# Replacements in a minibinder against ribonuclease P protein

The target is the ribonuclease P protein component from Bacteroidales.

Target sequence: MRNFSLKKNERLRSKNDIDKLFTSGESFVIYPFRIVYKFSDSNSSSKASILISIPKKRFKRAVKRNLLRRRTREAYRLNKDTLLHNLPNNHTLNIAFLYISNELHDYSVIEKKMKELLVRLNKEINLTDTDTKTDKI

Starting binder sequence: NIFEEEADYLIEKKGYSPKEAIKILKEIYKPYIRELLDKYFHGEEMEEDSEDFIKFMDAVFKAMTELDEAIKKLREKIQ

Co-folded model of the target and the binder:
């Protein structure tokens, strides 16, 4: 049975991890999101930890920001296993979902793009693993 | 846009190439992010719903956007 829960250790809150994420993380855009990601140097009990940012300058009302955050978190929660399956057990992948749209997109749009960005992210982390291979060829 | 102002200074007053300016802007960006962390984080962790975390992320988002815009303009000068 797929695990749809989003536990406390799956939420990115560490100052040190956030520092490294935004100073040396990799990023790409799949509208309405910009994704920033980096493997943590520290051990964690989770394969991935996330944060979701909805800018106050674009959505001044907390009700709208919380709605978008909840939609984004739910879309991730229901689809995260496609990413988590391929992650190593000994390092946590830290991920920030930055909402770059001025539109209050409905859940179906957010989930469609969440699925797309998780596929892209899975490709990006596998390319990194391939690039670190020490084959002398 | 503080990164565009810095880029103009690096090109016009210091004589750096656009490629060199891009590299320097990325190195200035890092301590700027760390200043934002020091300003808003009061411990080792913060909840993503807190007012200070929201302010921090708004500032980070602005910094990332302005850096990208500055780098884009510099890249146009390379071609």
């Amino acid at each position: 049975m797929r695990n749809f829960s989003l536990k406390k250790n799956e939420r990115l809150r560490s100052k040190n991890d956030i520092d490294k994420l935004f100073t040396s993380g990799e990023s790409f855009v799949i509208y309405p999101f910009r994704i920033v990601y980096k493997f943590s140097d520290s051990n964690s009990s989770s394969k991935a930890s996330i944060l979701i940012s909805i800018p106050k300058k674009r959505f001044k009302r907390a009700v709208k920001r919380n709605l978008l955050r909840r939609r984004t978190r739910e879309a991730y929660r229901l689809n995260k296993d496609t990413l988590l399956h391929n992650l190593p057990n000994n390092h946590t992948l830290n991920i920030a979902f930055l909402y770059i749209s001025n539109e209050l997109h409905d859940y179906s749009v957010i989930e469609k793009k969440m699925k797309e960005l998780l596929v892209r992210l899975n490709k990006e982390i596998n390319l990194t693993d391939t690039d670190t291979k020490t084959d002398k060829i | 846009n503080i990164f565009e102002e810095e880029a103009d200074y690096l090109i016009e007053k210091k004589g750096y190439s656009p490629k060199e300016a891009i590299k320097i802007l990325k190195e200035i960006y890092k301590p700027y992010i760390r200043e934002l962390l020091d300003k808003y984080f009061h411990g080792e962790e913060m909840e993503e719903d807190s007012e200070d975390f929201i302010k921090f992320m708004d500032a980070v988002f602005k910094a990332m956007t302005e850096l990208d815009e500055a780098i884009k303009k510099l890249r146009e000068k390379i071609q």

All structures and binding outcomes here are computed, and none comes from an experiment.

## Lysine 30 to asparagine

What does a shorter, uncharged side chain do in the binder's second helix? The replacement is predicted to be tolerated. Asn30 rests against target Thr23 as lysine does, so this contact seems not to need a charge. The starting binder remains the parent sequence.

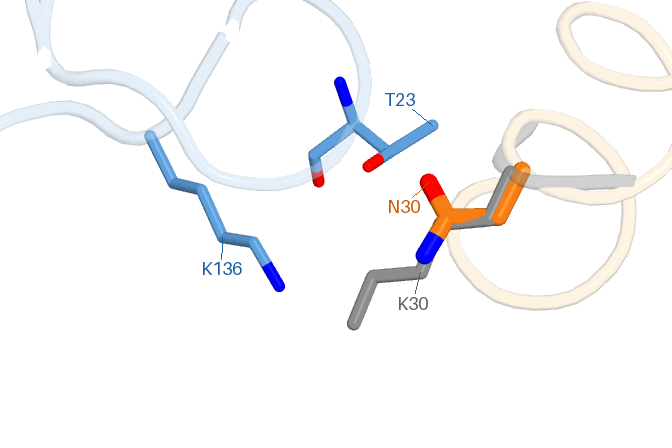
Lysine 30 to asparagine near target Thr23 and Lys136, with the old side chain gray, the new one orange and target residues blue. Each close-up shows one of several predicted models, with close polar atoms joined by dashes; the description keeps to bonds found in a majority of the models.

## Leucine 37 to histidine

How does a polar ring fare further along that helix? It is predicted to be damaging. His37 keeps leucine's contacts with target Lys15 and Asp19, reaches Ile18 and hydrogen bonds to the Asp19 backbone. However, binder Asp38 loses its salt bridge to Lys15, and binder Met57 leaves target Leu51. The rigid ring may unsettle the surrounding fit, and it is not kept.

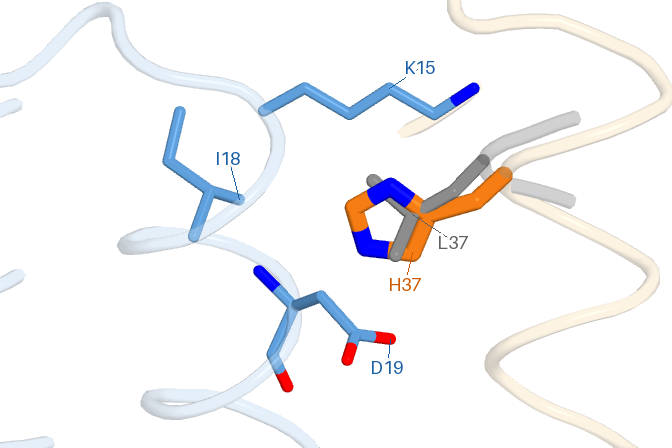
Leucine 37 to histidine beside target Lys15, Ile18 and Asp19.

## Aspartate 38 to glycine

What if the neighboring side chain is removed? This candidate is predicted to be tolerated, leaving the parent sequence in place. Gly38 only grazes target Lys15, so aspartate's salt bridge appears dispensable.

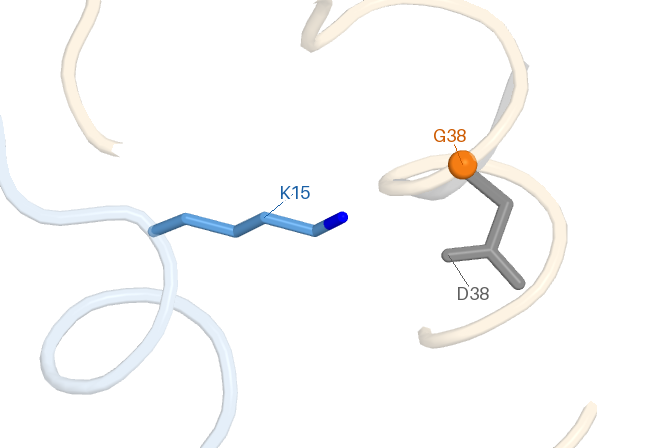
Aspartate 38 to glycine near target Lys15.

## Leucine 37 to histidine, glutamate 47 to proline

What happens when histidine is paired with a loop proline? The combination is predicted to be severely damaging and is dropped. His37 hydrogen bonds to the backbone of target Lys15, while Pro47 gives up glutamate's salt bridge to target Arg13. Since histidine alone costs less, proline probably adds harm, through lost charge or a stiffer loop.

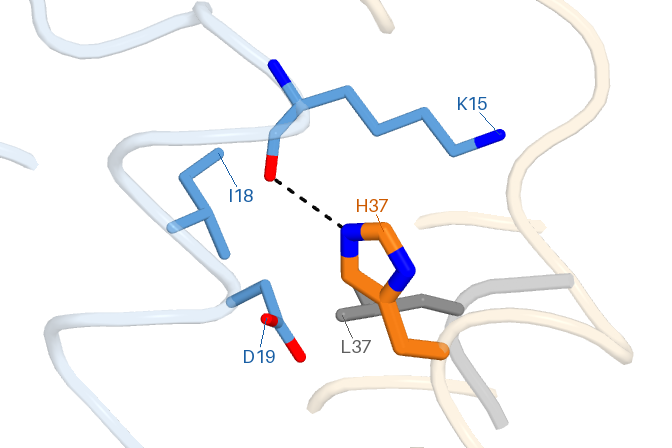
Leucine 37 to histidine with target Lys15, Ile18 and Asp19.

## Aspartate 38 to glycine, glutamate 51 to aspartate

How does the binder respond to trimming both acids? The prediction is that both replacements are tolerated, and the parent sequence stands. Gly38 no longer holds target Lys15, and Asp51, in the third helix, loses glutamate's salt bridge to target Lys56. Neither pairing seems essential, perhaps because water competes for surface charges.

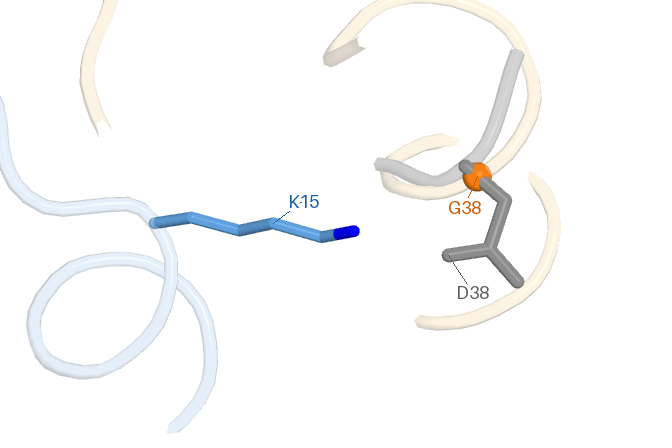
Aspartate 38 to glycine beside target Lys15.

## Glutamate 44 to tyrosine, aspartate 58 to tyrosine

Do tyrosines suit these loop and helix positions? Together they are predicted to be damaging, so neither is kept. Tyr44 preserves the backbone hydrogen bond with target Lys15. Tyr58 touches target Lys57, abandoning aspartate's contacts with Pro55 and Lys56, including a hydrogen bond to the Lys56 backbone. That loss is a plausible cause, though neither replacement is tested alone.

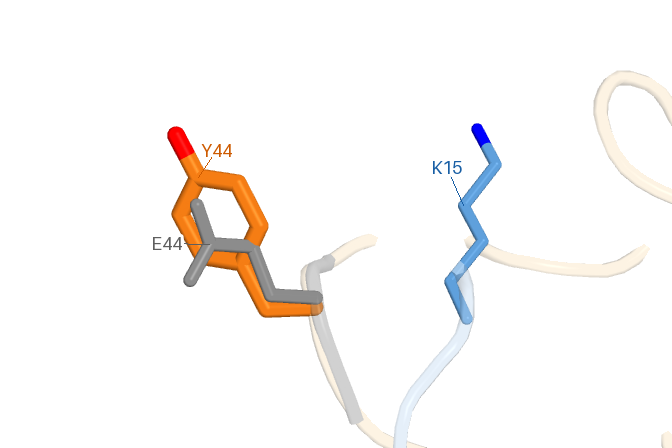
Glutamate 44 to tyrosine near target Lys15.

## Lysine 30 to leucine, glutamate 45 to tryptophan

What comes of making these charged positions hydrophobic? This candidate is predicted to be damaging and is set aside. Leu30 still meets target Thr23. In the loop, Trp45 lies against target Arg13 but cannot form glutamate's salt bridge. The missing charge may matter, although leucine could share the blame.

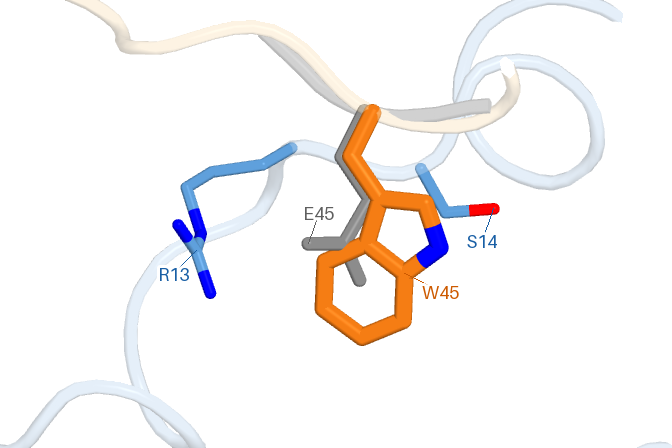
Glutamate 45 to tryptophan beside target Arg13 and Ser14.

## Glutamate 51 to arginine

Does reversing this charge make a difference? The reversal is predicted to be tolerated, with no gain over the parent sequence. Arg51 makes no lasting target contact, again suggesting that the salt bridge to target Lys56 contributes little.

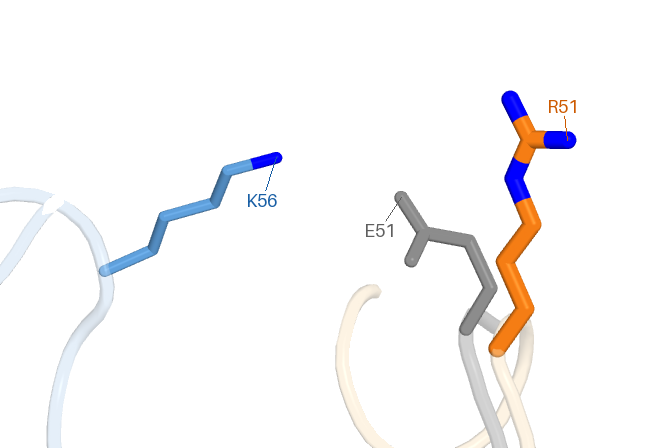
Glutamate 51 to arginine near target Lys56.

## Arginine 34 to methionine

What does a long but neutral side chain do in the second helix? It is predicted to be damaging and is discarded. Binder Arg34 lies along target Asp19 and forms a salt bridge with it, whereas methionine hardly reaches it. A positive partner for Asp19 therefore looks valuable.

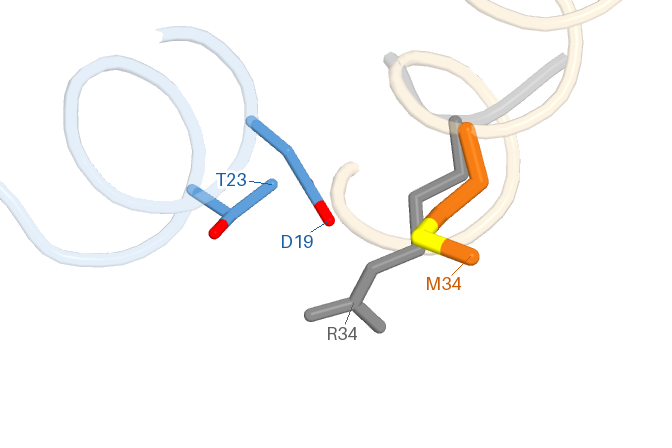
Arginine 34 to methionine with target Asp19 and Thr23.

## Glutamate 48 to proline, phenylalanine 56 to tyrosine

How do a loop proline and an added hydroxyl combine? The pair is predicted to be damaging, and the parent sequence stays. Pro48 trades a salt bridge with target Arg73 for contact with Arg13. Tyr56 keeps target Ile18 and adds Phe22, but binder Phe53 slips off Ile18. Either the lost acid or a polar group among hydrophobic side chains could be responsible.

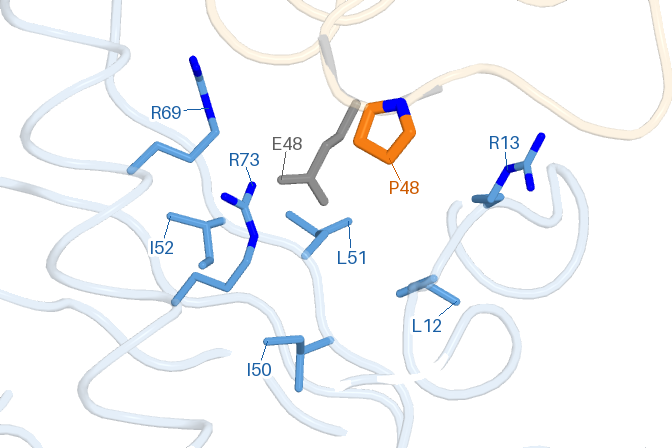
Glutamate 48 to proline among target residues including Arg13, Arg69 and Arg73.

## Glutamate 48 to aspartate

What if this acid is simply shortened? The replacement is predicted to be advantageous, and this candidate becomes the parent sequence. Asp48 switches from target Arg73 to Arg11, lying against it and forming a salt bridge. Binder Tyr29 and Met64 also pick up target Ile137. The shorter acid may seat the loop better among the target's arginines.

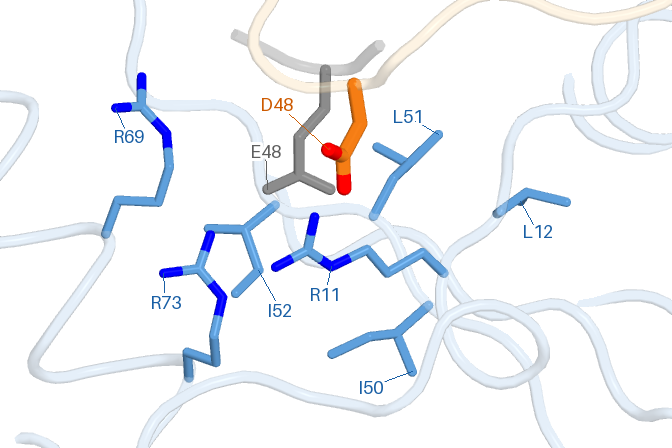
Glutamate 48 to aspartate among target residues including Arg11, Arg69 and Arg73.

## Arginine 34 to tyrosine, glutamate 47 to glutamine

What follows from neutralizing both a base and an acid? The result is predicted to be strongly damaging and is not carried forward. Tyr34 touches target Asp19 and Thr23 without a salt bridge, and Gln47 only brushes target Arg13. Binder Asp48 also loses its bridge to target Arg11. This fits the earlier signs that the charges at 34 and 47 matter, without separating their effects.

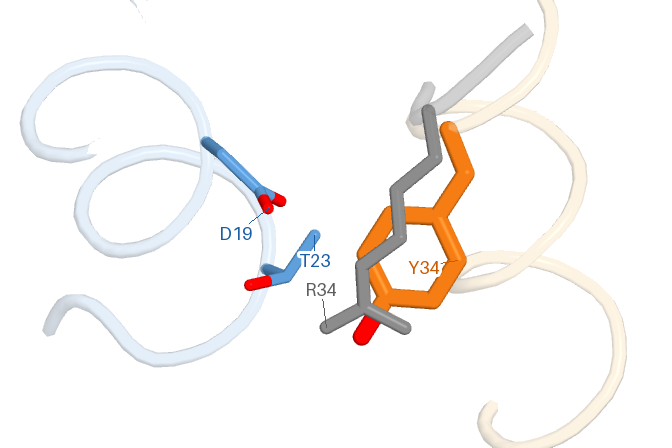
Arginine 34 to tyrosine beside target Asp19 and Thr23.

## Phenylalanine 41 to tryptophan

How does a larger ring sit in the loop? Tryptophan is predicted to be tolerated, and the parent sequence is retained. Like phenylalanine, it covers target Lys15 and Ile18. Binder Asp48 loses its salt bridge to target Arg11 at no evident cost, so that bridge alone may not explain aspartate's advantage.

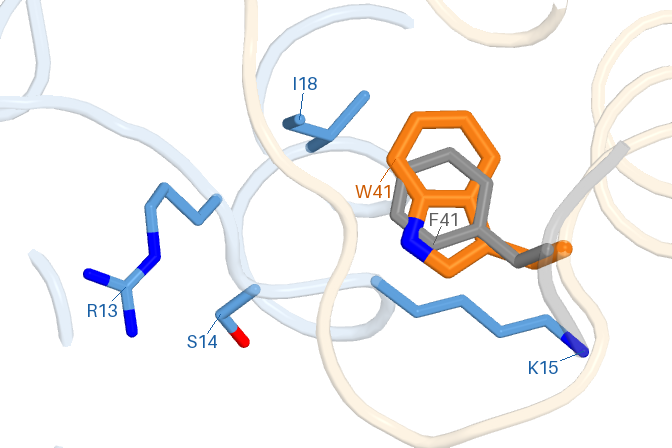
Phenylalanine 41 to tryptophan near target Arg13, Ser14, Lys15 and Ile18.

## Phenylalanine 41 to histidine, phenylalanine 53 to leucine

What if both rings give way to smaller side chains? This candidate is predicted to be highly damaging and is dropped. Both phenylalanines touch target Ile18, and neither successor does. His41 instead hydrogen bonds through its backbone to target Lys15, while Leu53 meets target Leu51. Binder Met46 moves onto Ile18, but apparently cannot make up for the lost aromatic cover.

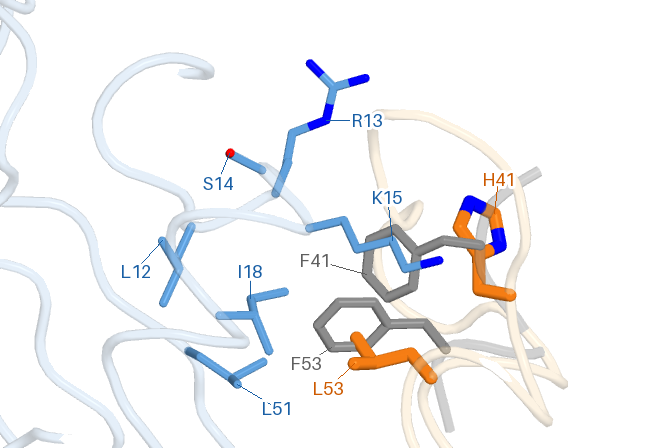
Phenylalanine 41 to histidine and phenylalanine 53 to leucine, near target Lys15, Ile18 and Leu51.

## Tyrosine 32 to lysine, methionine 57 to leucine

How do these replacements in the second and third helices fare? Together they are predicted to be advantageous, and both join Asp48 in the parent sequence. Position 32 has no persistent target contact before or after. Leu57 keeps methionine's contacts with target Phe22, Leu51 and Ser53, and binder Tyr29 now leans on Phe22. Less flexible leucine may suit this largely hydrophobic patch, but the contacts do not reveal which replacement helps.

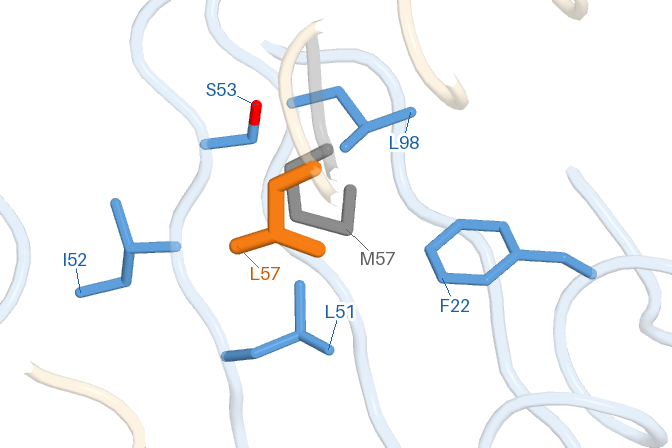
Methionine 57 to leucine among target Phe22, Leu51, Ile52, Ser53 and Leu98.

## Leucine 37 to serine

What does a small polar side chain do here? Serine is predicted to be tolerated, so the parent sequence is unchanged. Ser37 stays against target Lys15 and hydrogen bonds to Asp19, while both it and binder Phe41 lose touch with target Ile18. The hydrogen bond may offset that loss. Histidine's trouble thus seems more a matter of shape than polarity.

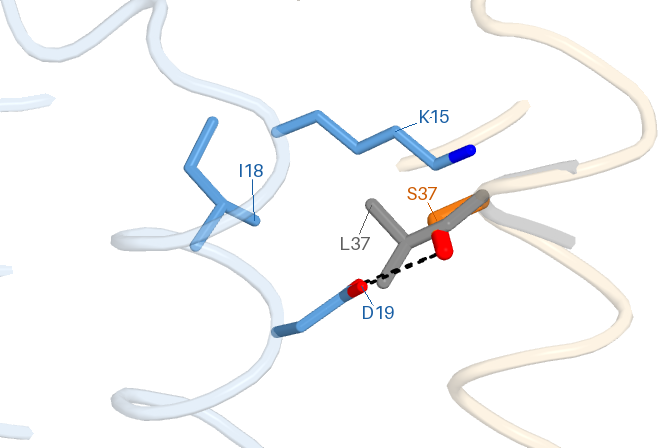
Leucine 37 to serine beside target Lys15, Ile18 and Asp19.

## What the predictions favor

The best design carries tyrosine 32 to lysine, glutamate 48 to aspartate and methionine 57 to leucine. Its interface is modelled with confidence, and the set is predicted to be strongly advantageous over the start.

Final binder sequence: NIFEEEADYLIEKKGYSPKEAIKILKEIYKPKIRELLDKYFHGEEMEDDSEDFIKFLDAVFKAMTELDEAIKKLREKIQ

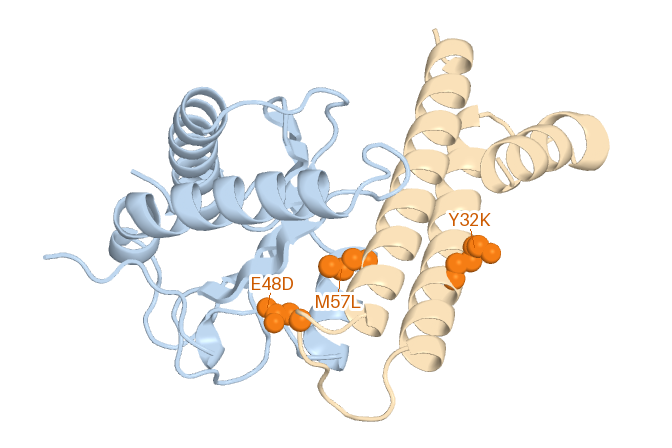
The final complex, with the target pale blue, the binder pale orange and side chains that differ from the start as orange spheres.

The predictions favor a hydrophobic center. Binder Phe41, Phe53 and Phe56 cover target Ile18, with tryptophan also accepted at 41, while Leu57 sits against target Phe22 and Leu51. Binder Val60, Phe61 and Met64 extend this surface across target Phe22 and Leu98, and binder Asp68 pairs with target Arg34, though these positions go untested.

Around that center, the models favor binder Arg34 opposite target Asp19, and a short acid at 48 near target Arg11 and Arg13. They also support keeping acids at 45 and 47 for Arg13, and Asp58 for the target's Lys56 backbone, although that evidence comes from paired replacements. Binder positions 30, 38 and 51 look more forgiving, and 37 accepts leucine or serine.

The changes to avoid, on these predictions, are a neutral residue at 34, histidine at 37, proline in the acidic loop, and shrinking the rings at 41 and 53 together.